# Substitutions in a nanobody directed at a hydrogenase maturation protease

A helical glutamate near the C terminus marks this site on a TACK group hydrogenase maturation protease, with hydrophobic strand residues and both chain ends nearby. All structures and effects on binding described here are computed predictions, not measurements.

Target sequence: MVVSYPFKLRILIAGIGDLLRKDDGFGPRVIKKLEKLKLPDKVVVKDYGISCFELIFDLKDFDEVVFVDAVDFDGKVGEIRLFKPKARKMGKDEVVKSIKLSLHELELQGIIDLAYSLNVLPKKVLVVGCKPKDLGFGLDLSKEVEEAVDKAVKKIANEIVYFKKE

Starting nanobody: QVQLVESGGGLVQPGGRLRLSCAASGFDDDVFQMQWYRQSPGTERELVAAISSFLGRQDYGDSVKGRFTISRDNAKTTVYLEMNSLKPEDTATYYCSAYYDLEPYWGRGTQVTVSS

The predicted pose of the binder on its target:
């Protein structure tokens, strides 16, 4: 083999959200579309839905993580925001409380802080967030968030896909 | 129009240094990985280095690790390859590349020749 691969480290693309809560299905929908692409061997895409413990358990096996989630930041509906979150070390009592909660009770920052406090958060962390419009019960994304799904898929693919030798 | 334009190639003596640039234009987003490849006559194209836009990731092929450094302009769209301790086997055409909007893009290449 005369070609070496540039990336030996594993990346997790983690979708978060409740498909039954309209725009909160953003993460899972992005993951569903990413699964259809030919991705590098070191990239794992996975829909965690509301399964906090499965996500925390899996994080230890990766060097980088991209969280894909609906995030209610101050912005326009459907806006995609990419950011590198800061992780905070929790106290013992705070860790115990967080472990007793489920993913749908922890906000993304809480999941990140818990993973950090348990020493399982990868060194490189990115969030791909989308401003939701409607988080009520239902299966359909709002139009703005539906369009944002396609944009997020492209942004993520642009960061992680590389050419195989030819 | 999406374009990748390499520059900075040339003739250099063994042990020398050279800096390549790749200017990217026509992309409607600045979130994408950029890469350097090289190819000598009679060989397959070899990945040299890669840099992400916001993950802060920098990777190198084994043959250049420790000698080459990839970097990216804070203003956005220019990627550099700092080549130190150059050897005759580094002689090649160097190509800049990117994956964008589900398609590969390549520059036209810049020649680097390391000759005693």
């Amino acid at each position: 083999m005369v070609v070496s691969y540039p990336f030996k480290l594993r990346i997790l693309i983690a979708g978060i959200g409740d498909l039954l809560r309209k725009d909160d299905g953003f993460g899972p929908r992005v993951i569903k579309k990413l699964e259809k692409l030919k991705l590098p061997d070191k990239v794992v895409v996975k829909d965690y839905g509301i399964s906090c413990f499965e996500l925390i358990f899996d994080l230890k096996d990766f060097d980088e993580v991209v969280f894909v989630d609906a995030v209610d930041f101050d912005g326009k509906v459907g806006e995609i925001r990419l950011f590198k979150p800061k992780a905070r070390k929790m106290g013992k009592d705070e860790v115990v409380k967080s472990i007793k909660l489920s993913l749908h009770e922890l906000e993304l920052q809480g999941i990140i802080d818990l993973a950090y406090s348990l020493n399982v958060l990868p060194k490189k962390v990115l969030v791909v967030g989308c401003k939701p419009k409607d988080l009520g019960f239902g299966l359909d994304l709002s139009k703005e968030v539906e369009e944002a799904v396609d944009k997020a898929v492209k942004k993520i693919a642009n960061e992680i896909v590389y050419f195989k030798k030819e | 129009q999406v374009q990748l334009v390499e520059s900075g190639g040339g003739l250099v003596q063994p042990g020398g240094r050279l800096r390549l640039s790749c200017a990217a234009s026509g992309f409607d987003d600045d979130v994408f990985q950029m890469q350097w490849y090289r190819q000598s006559p009679g060989t397959e194209r070899e990945l040299v280095a890669a840099i992400s836009s916001f993950l802060g990731r920098q990777d190198y092929g084994d043959s250049v690790k420790g000698r080459f450094t990839i970097s990216r302009d804070n203003a956005k769209t220019t990627v550099y390859l700092e080549m130190n301790s150059l050897k005759p086997e580094d002689t090649a055409t160097y190509y800049c590349s990117a994956y964008y909007d589900l398609e590969p893009y390549w520059g036209r290449g810049t020649q680097v020749t390391v000759s005693s």

Numbering is sequential along each chain, not by an antibody scheme. The starting nanobody, which is the first lead, meets that glutamate, target E159, with CDR1 and CDR2. CDR3 and the framework surround target F163.

## Q to L at position 35, D to I at position 59

The L35/I59 design's predicted affinity is lower than the current lead's. Binder Q35 only grazes target V161 to F163, while D59 in CDR2 rests against target P6 and F7. With both polar groups made hydrophobic, no reliable pose emerges, and neither substitution can be blamed alone.

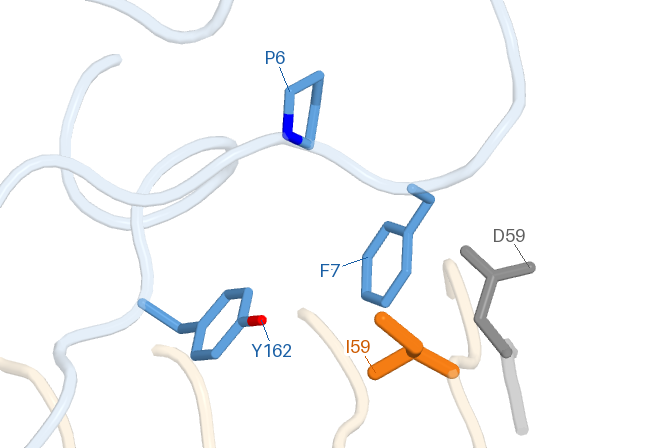
D to I at position 59 beside target P6, F7 and Y162, with the old side chain gray, the new one orange and the target blue. The close-ups each come from a single predicted structure, whose polar contacts are dashed; a bond that most other predictions lack is treated as absent in the text.

## F to I at position 32, P to R at position 104

Introducing I32 and R104 yields a binder expected to grip less firmly. In the lead, F32 lies against target N158, and P104 against target F163. Both rings are removed, but the new complex is too uncertain to show which matters.

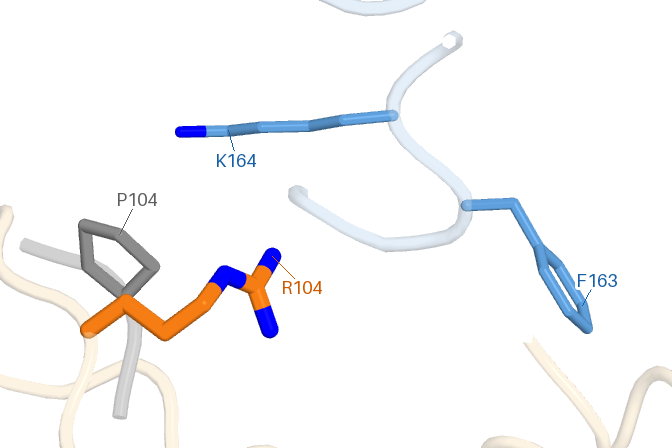
P to R at position 104, near target F163 and K164.

## P to I at position 104

Swapping in I104 is predicted to leave a far weaker binder, with no dependable pose. Isoleucine could also offer a nonpolar surface to target F163, so proline's shape or its restraint of CDR3 may be what counts.

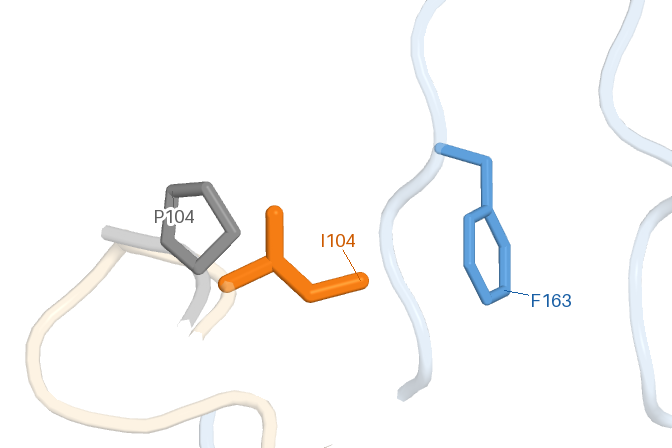
P to I at position 104, beside target F163.

## Q to K at position 35, Y to R at position 100

The K35/R100 design's modelled affinity is far below the lead's. Binder Q35 and Y100 only brush the target, the latter at N158. Added positive charge may be poorly tolerated, although no trustworthy pose is available to confirm this.

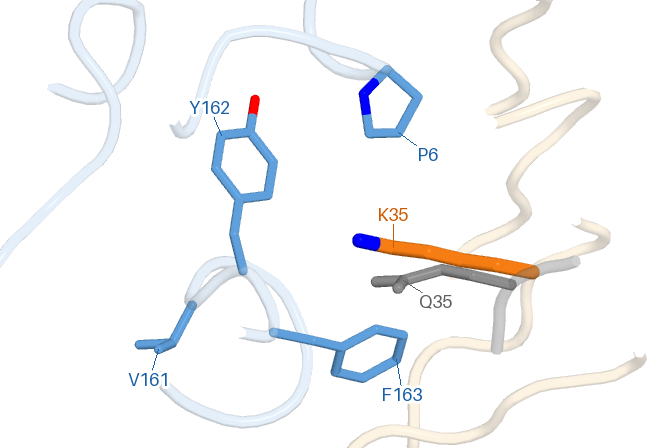
Q to K at position 35, near target P6 and V161 to F163.

## L to D at position 55

D55 yields a binder computed to hold the target far less firmly. The lead's L55, in CDR2, sits against target L126. The design cannot be placed reliably, plausibly because a carboxylate is costly to bury against this hydrophobic strand residue.

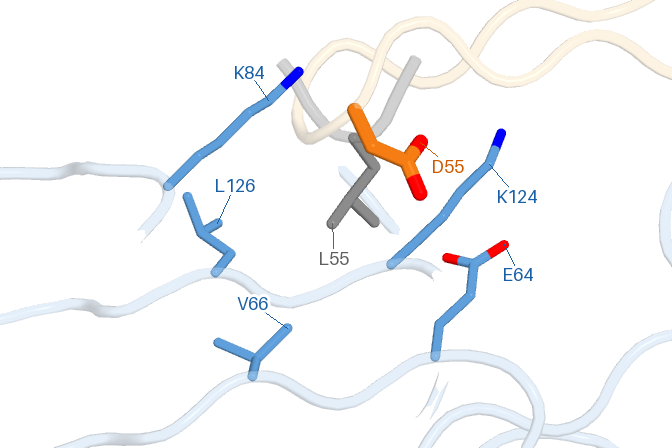
L to D at position 55, laid onto the earlier pose among target E64, V66, K84, K124 and L126.

## D to T at position 101

Swapping in T101 is expected to weaken binding. D101 in CDR3 forms a salt bridge with target K154 and a backbone hydrogen bond to target N158. Threonine cannot supply the charge, which may explain why no pose is well supported.

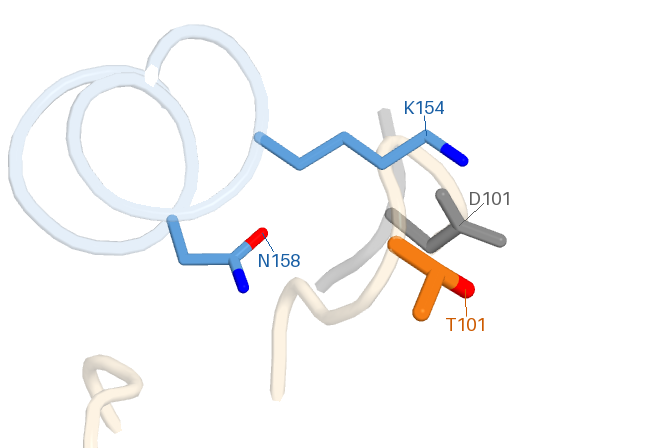
D to T at position 101, beside target K154 and N158.

## S to H at position 53, D to V at position 101

The H53/V101 design's predicted affinity is far lower, and its placement unresolved. Valine again removes the charge facing target K154, while bulky histidine replaces a CDR2 serine hydrogen-bonded to target E159. Crowding there may add to the penalty.

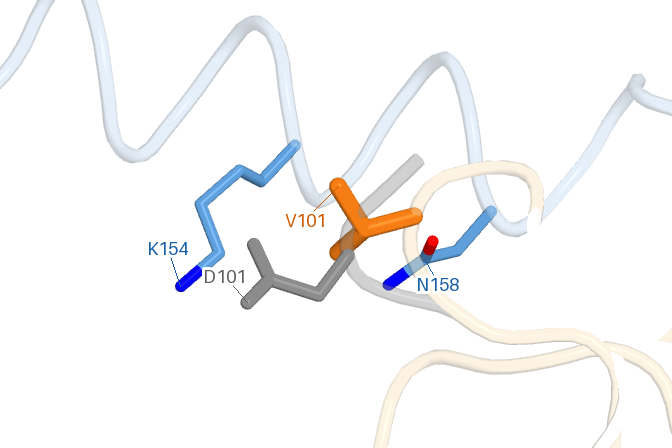
D to V at position 101, beside target K154 and N158.

## S to A at position 52

A52 yields a binder predicted to grip more firmly, and this design becomes the current lead. Both serine and alanine at this CDR2 position merely skim target E159, and binder Y99 loses its contact with target A157. The contacts do not explain the gain.

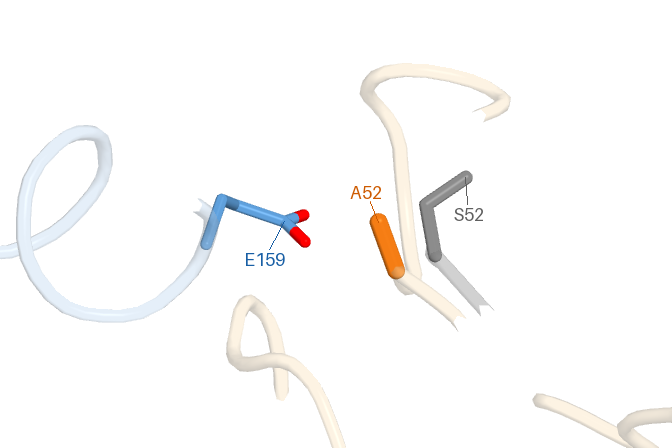
S to A at position 52, beside target E159.

## Q to A at position 33, F to R at position 54

Swapping in A33 and R54 leaves a weaker binder in the model. The lead's Q33 hydrogen-bonds to the target backbone at N158 and E159, and F54 covers target L82, F83 and L126. The design docks differently, with R54 pairing with target E35 and A33 grazing target L19 and L139. The new salt bridge apparently cannot replace the original anchors.

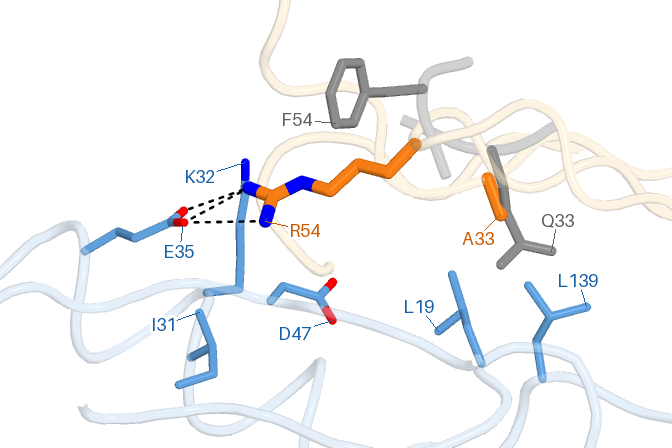
F to R at position 54 and Q to A at position 33, with the old binder laid onto the new pose near target L19, E35, D47 and L139.

## L to F at position 102

The F102 design's computed affinity is about the same as the lead's. L102 in CDR3 has no persistent partner, whereas phenylalanine reaches target L37. Contacts also appear elsewhere with target P6 and F7, but bring no clear benefit, and L102 stays.

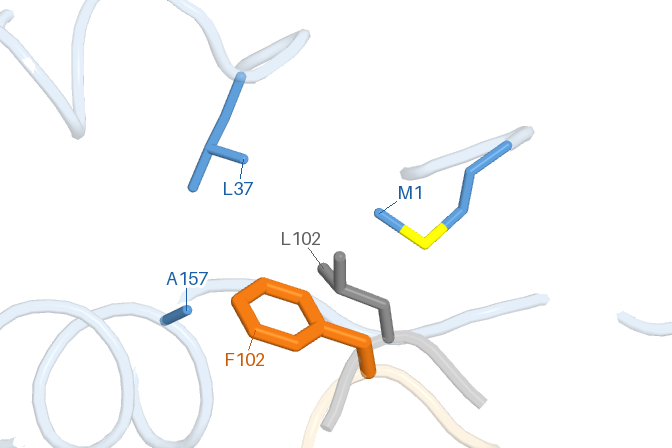
L to F at position 102, near target M1, L37 and A157.

## S to A at position 53, F to V at position 54

Introducing A53 and V54 yields a binder expected to grip less firmly. Both positions keep backbone hydrogen bonds to target E159, but the serine hydroxyl's bond disappears, as does the ring's packing against target L82, F83 and L126. Either loss could contribute, and the pair is not kept.

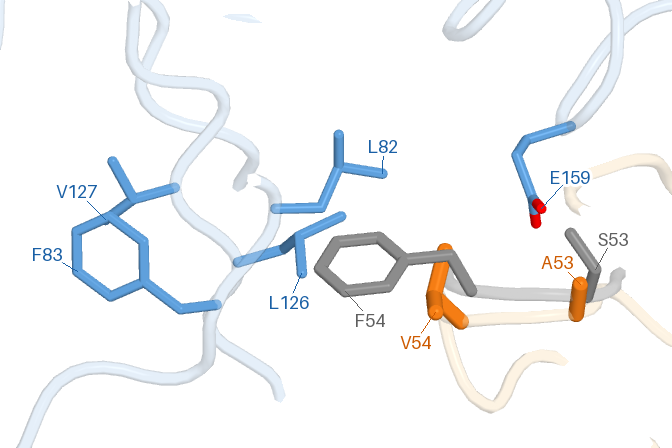
F to V at position 54 and S to A at position 53, near target L82, F83, L126 and E159.

## A to L at position 50, Y to A at position 99

Swapping in L50 and A99 is predicted to leave a roughly equal binder, so the lead stands. L50 adds packing against target F7 and Y162, while binder G56 loses its hydrogen bond to target K124. A99 still touches target V161 and F163, suggesting that the tyrosine ring is dispensable, although opposing effects could cancel.

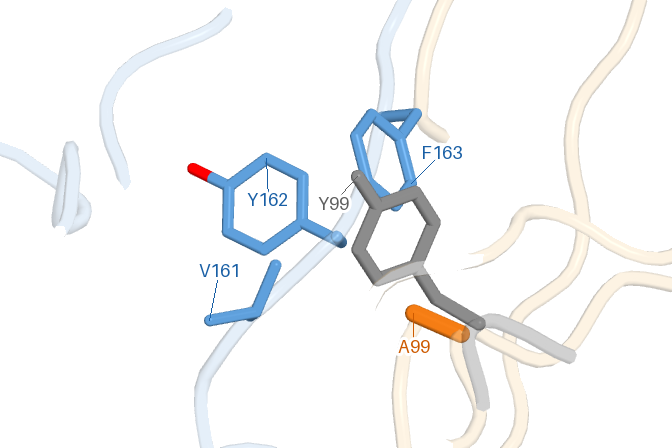
Y to A at position 99, beside target V161, Y162 and F163.

## D to L at position 28, Y to W at position 100

The L28/W100 design's modelled affinity is far lower. In the current lead, D28 forms a salt bridge with target K154, and Y100 lies against target K154 and N158. Lost charge or added bulk could be responsible, but there is no credible pose to distinguish them.

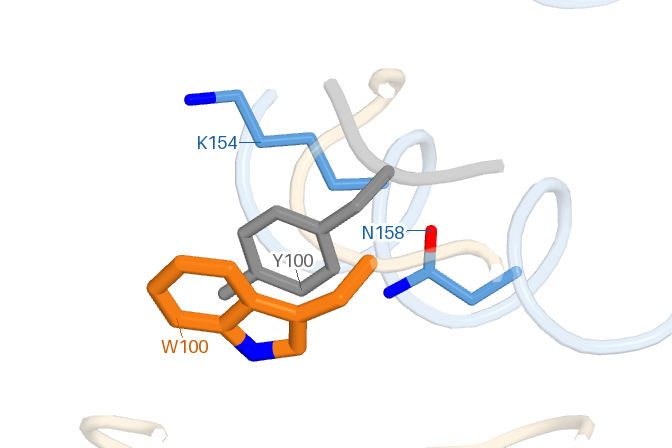
Y to W at position 100, beside target K154 and N158.

## V to D at position 31

D31 yields a binder with a looser predicted grip. V31 in CDR1 nestles against target L82, K155 and E159. Aspartate trades this packing for a salt bridge with K155, and binder S53 loses its side-chain bond to E159. The ion pair seems insufficient compensation.

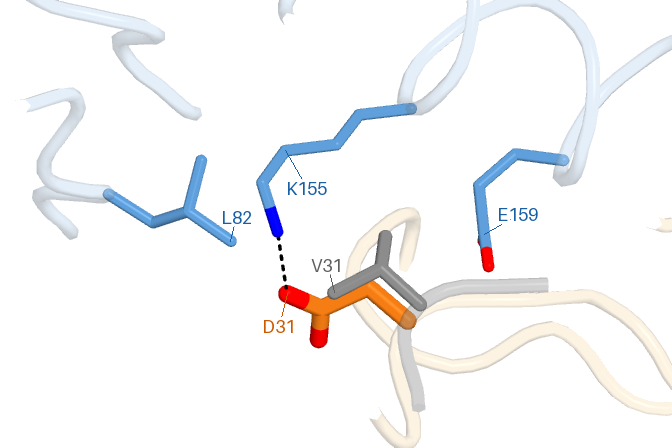
V to D at position 31, among target L82, K155 and E159.

## F to D at position 32, Y to L at position 99

Swapping in D32 and L99 is expected to strengthen binding, and both join A52 in the lead. Position 32 exchanges packing against target N158 for a salt bridge with target K155, despite the like charge of nearby E159. L99 keeps contact with target F163 but not V161.

The pose shifts: binder D29 gives up its own bridge to K155, Q33 reaches target F7, and framework Y37 bonds to the backbone of target S4. The gain may reflect this rearrangement and cannot be assigned to either substitution.

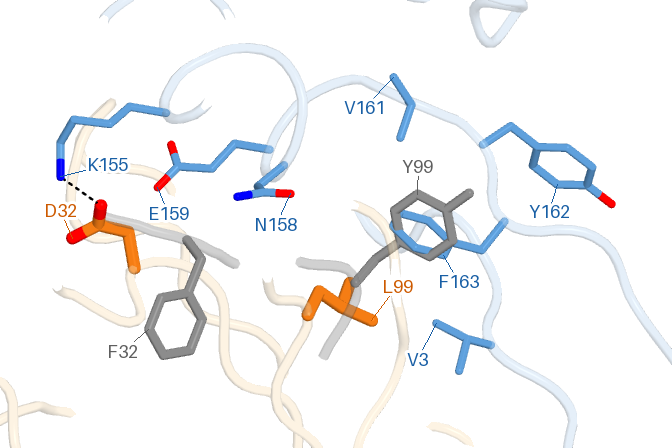
Y to L at position 99 and F to D at position 32, near target K155, N158, E159, V161 and F163.

## Q to N at position 33, S to A at position 53

The N33/A53 design's predicted affinity is far higher than the lead's, and both substitutions are kept. The shorter amide at position 33 leaves target F7, retains the bond to the backbone of target N158, and adds one to target Y162. Binder L99 gains a backbone bond to N158.

A53 preserves the backbone bond to target E159. The serine hydroxyl no longer bonds there in the shifted lead, so removing it probably costs little, although the two substitutions' contributions are not separated.

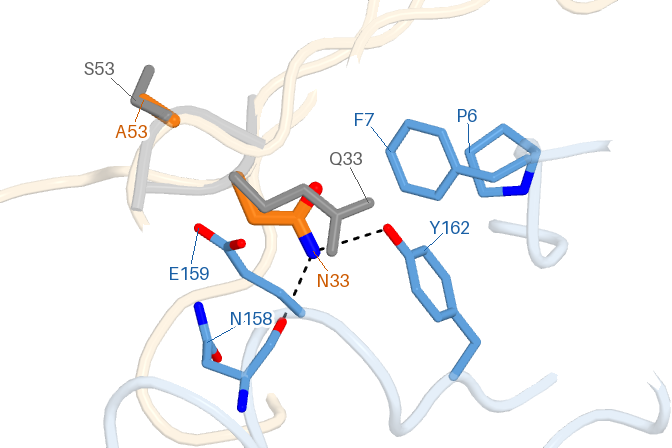
Q to N at position 33 and S to A at position 53, near target F7, N158, E159 and Y162.

## The final design and the target's preferences

The best design carries A52, D32, L99, N33 and A53, and is predicted to bind far better than the start, with a confidently modelled interface.

Final sequence: QVQLVESGGGLVQPGGRLRLSCAASGFDDDVDNMQWYRQSPGTERELVAAIAAFLGRQDYGDSVKGRFTISRDNAKTTVYLEMNSLKPEDTATYYCSALYDLEPYWGRGTQVTVSS

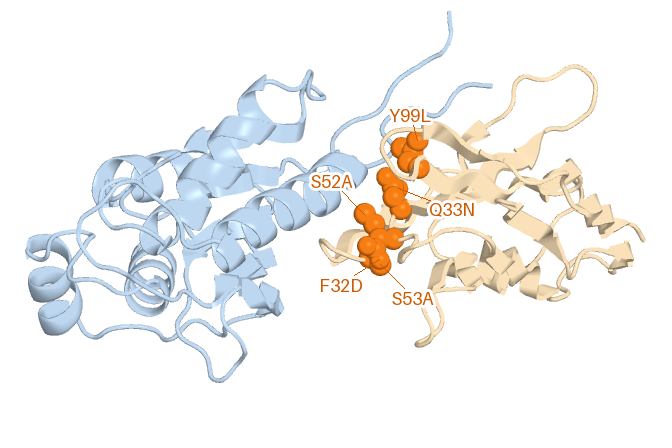
The final complex, with the target pale blue, the binder pale orange and side chains that differ from the start as orange spheres.

The predictions favor backbone hydrogen bonds to the target helix: from binder positions 53 to 55 to E159, and from 99, 101 and 102 to N158. Around these, the favored combination has small side chains at 52 and 53, a short amide at 33 reaching target Y162, an acid at 32 facing target K155, and leucine at 99. Hydrophobic F54 and L55 cover the target's strands, while P104 meets target F163.

The predictions disfavor an acid at binder position 31 or 55, and replacing D101 or P104. Paired substitutions that remove F54 or alter Q35 or Y100 also fare poorly, though individual responsibility there remains uncertain.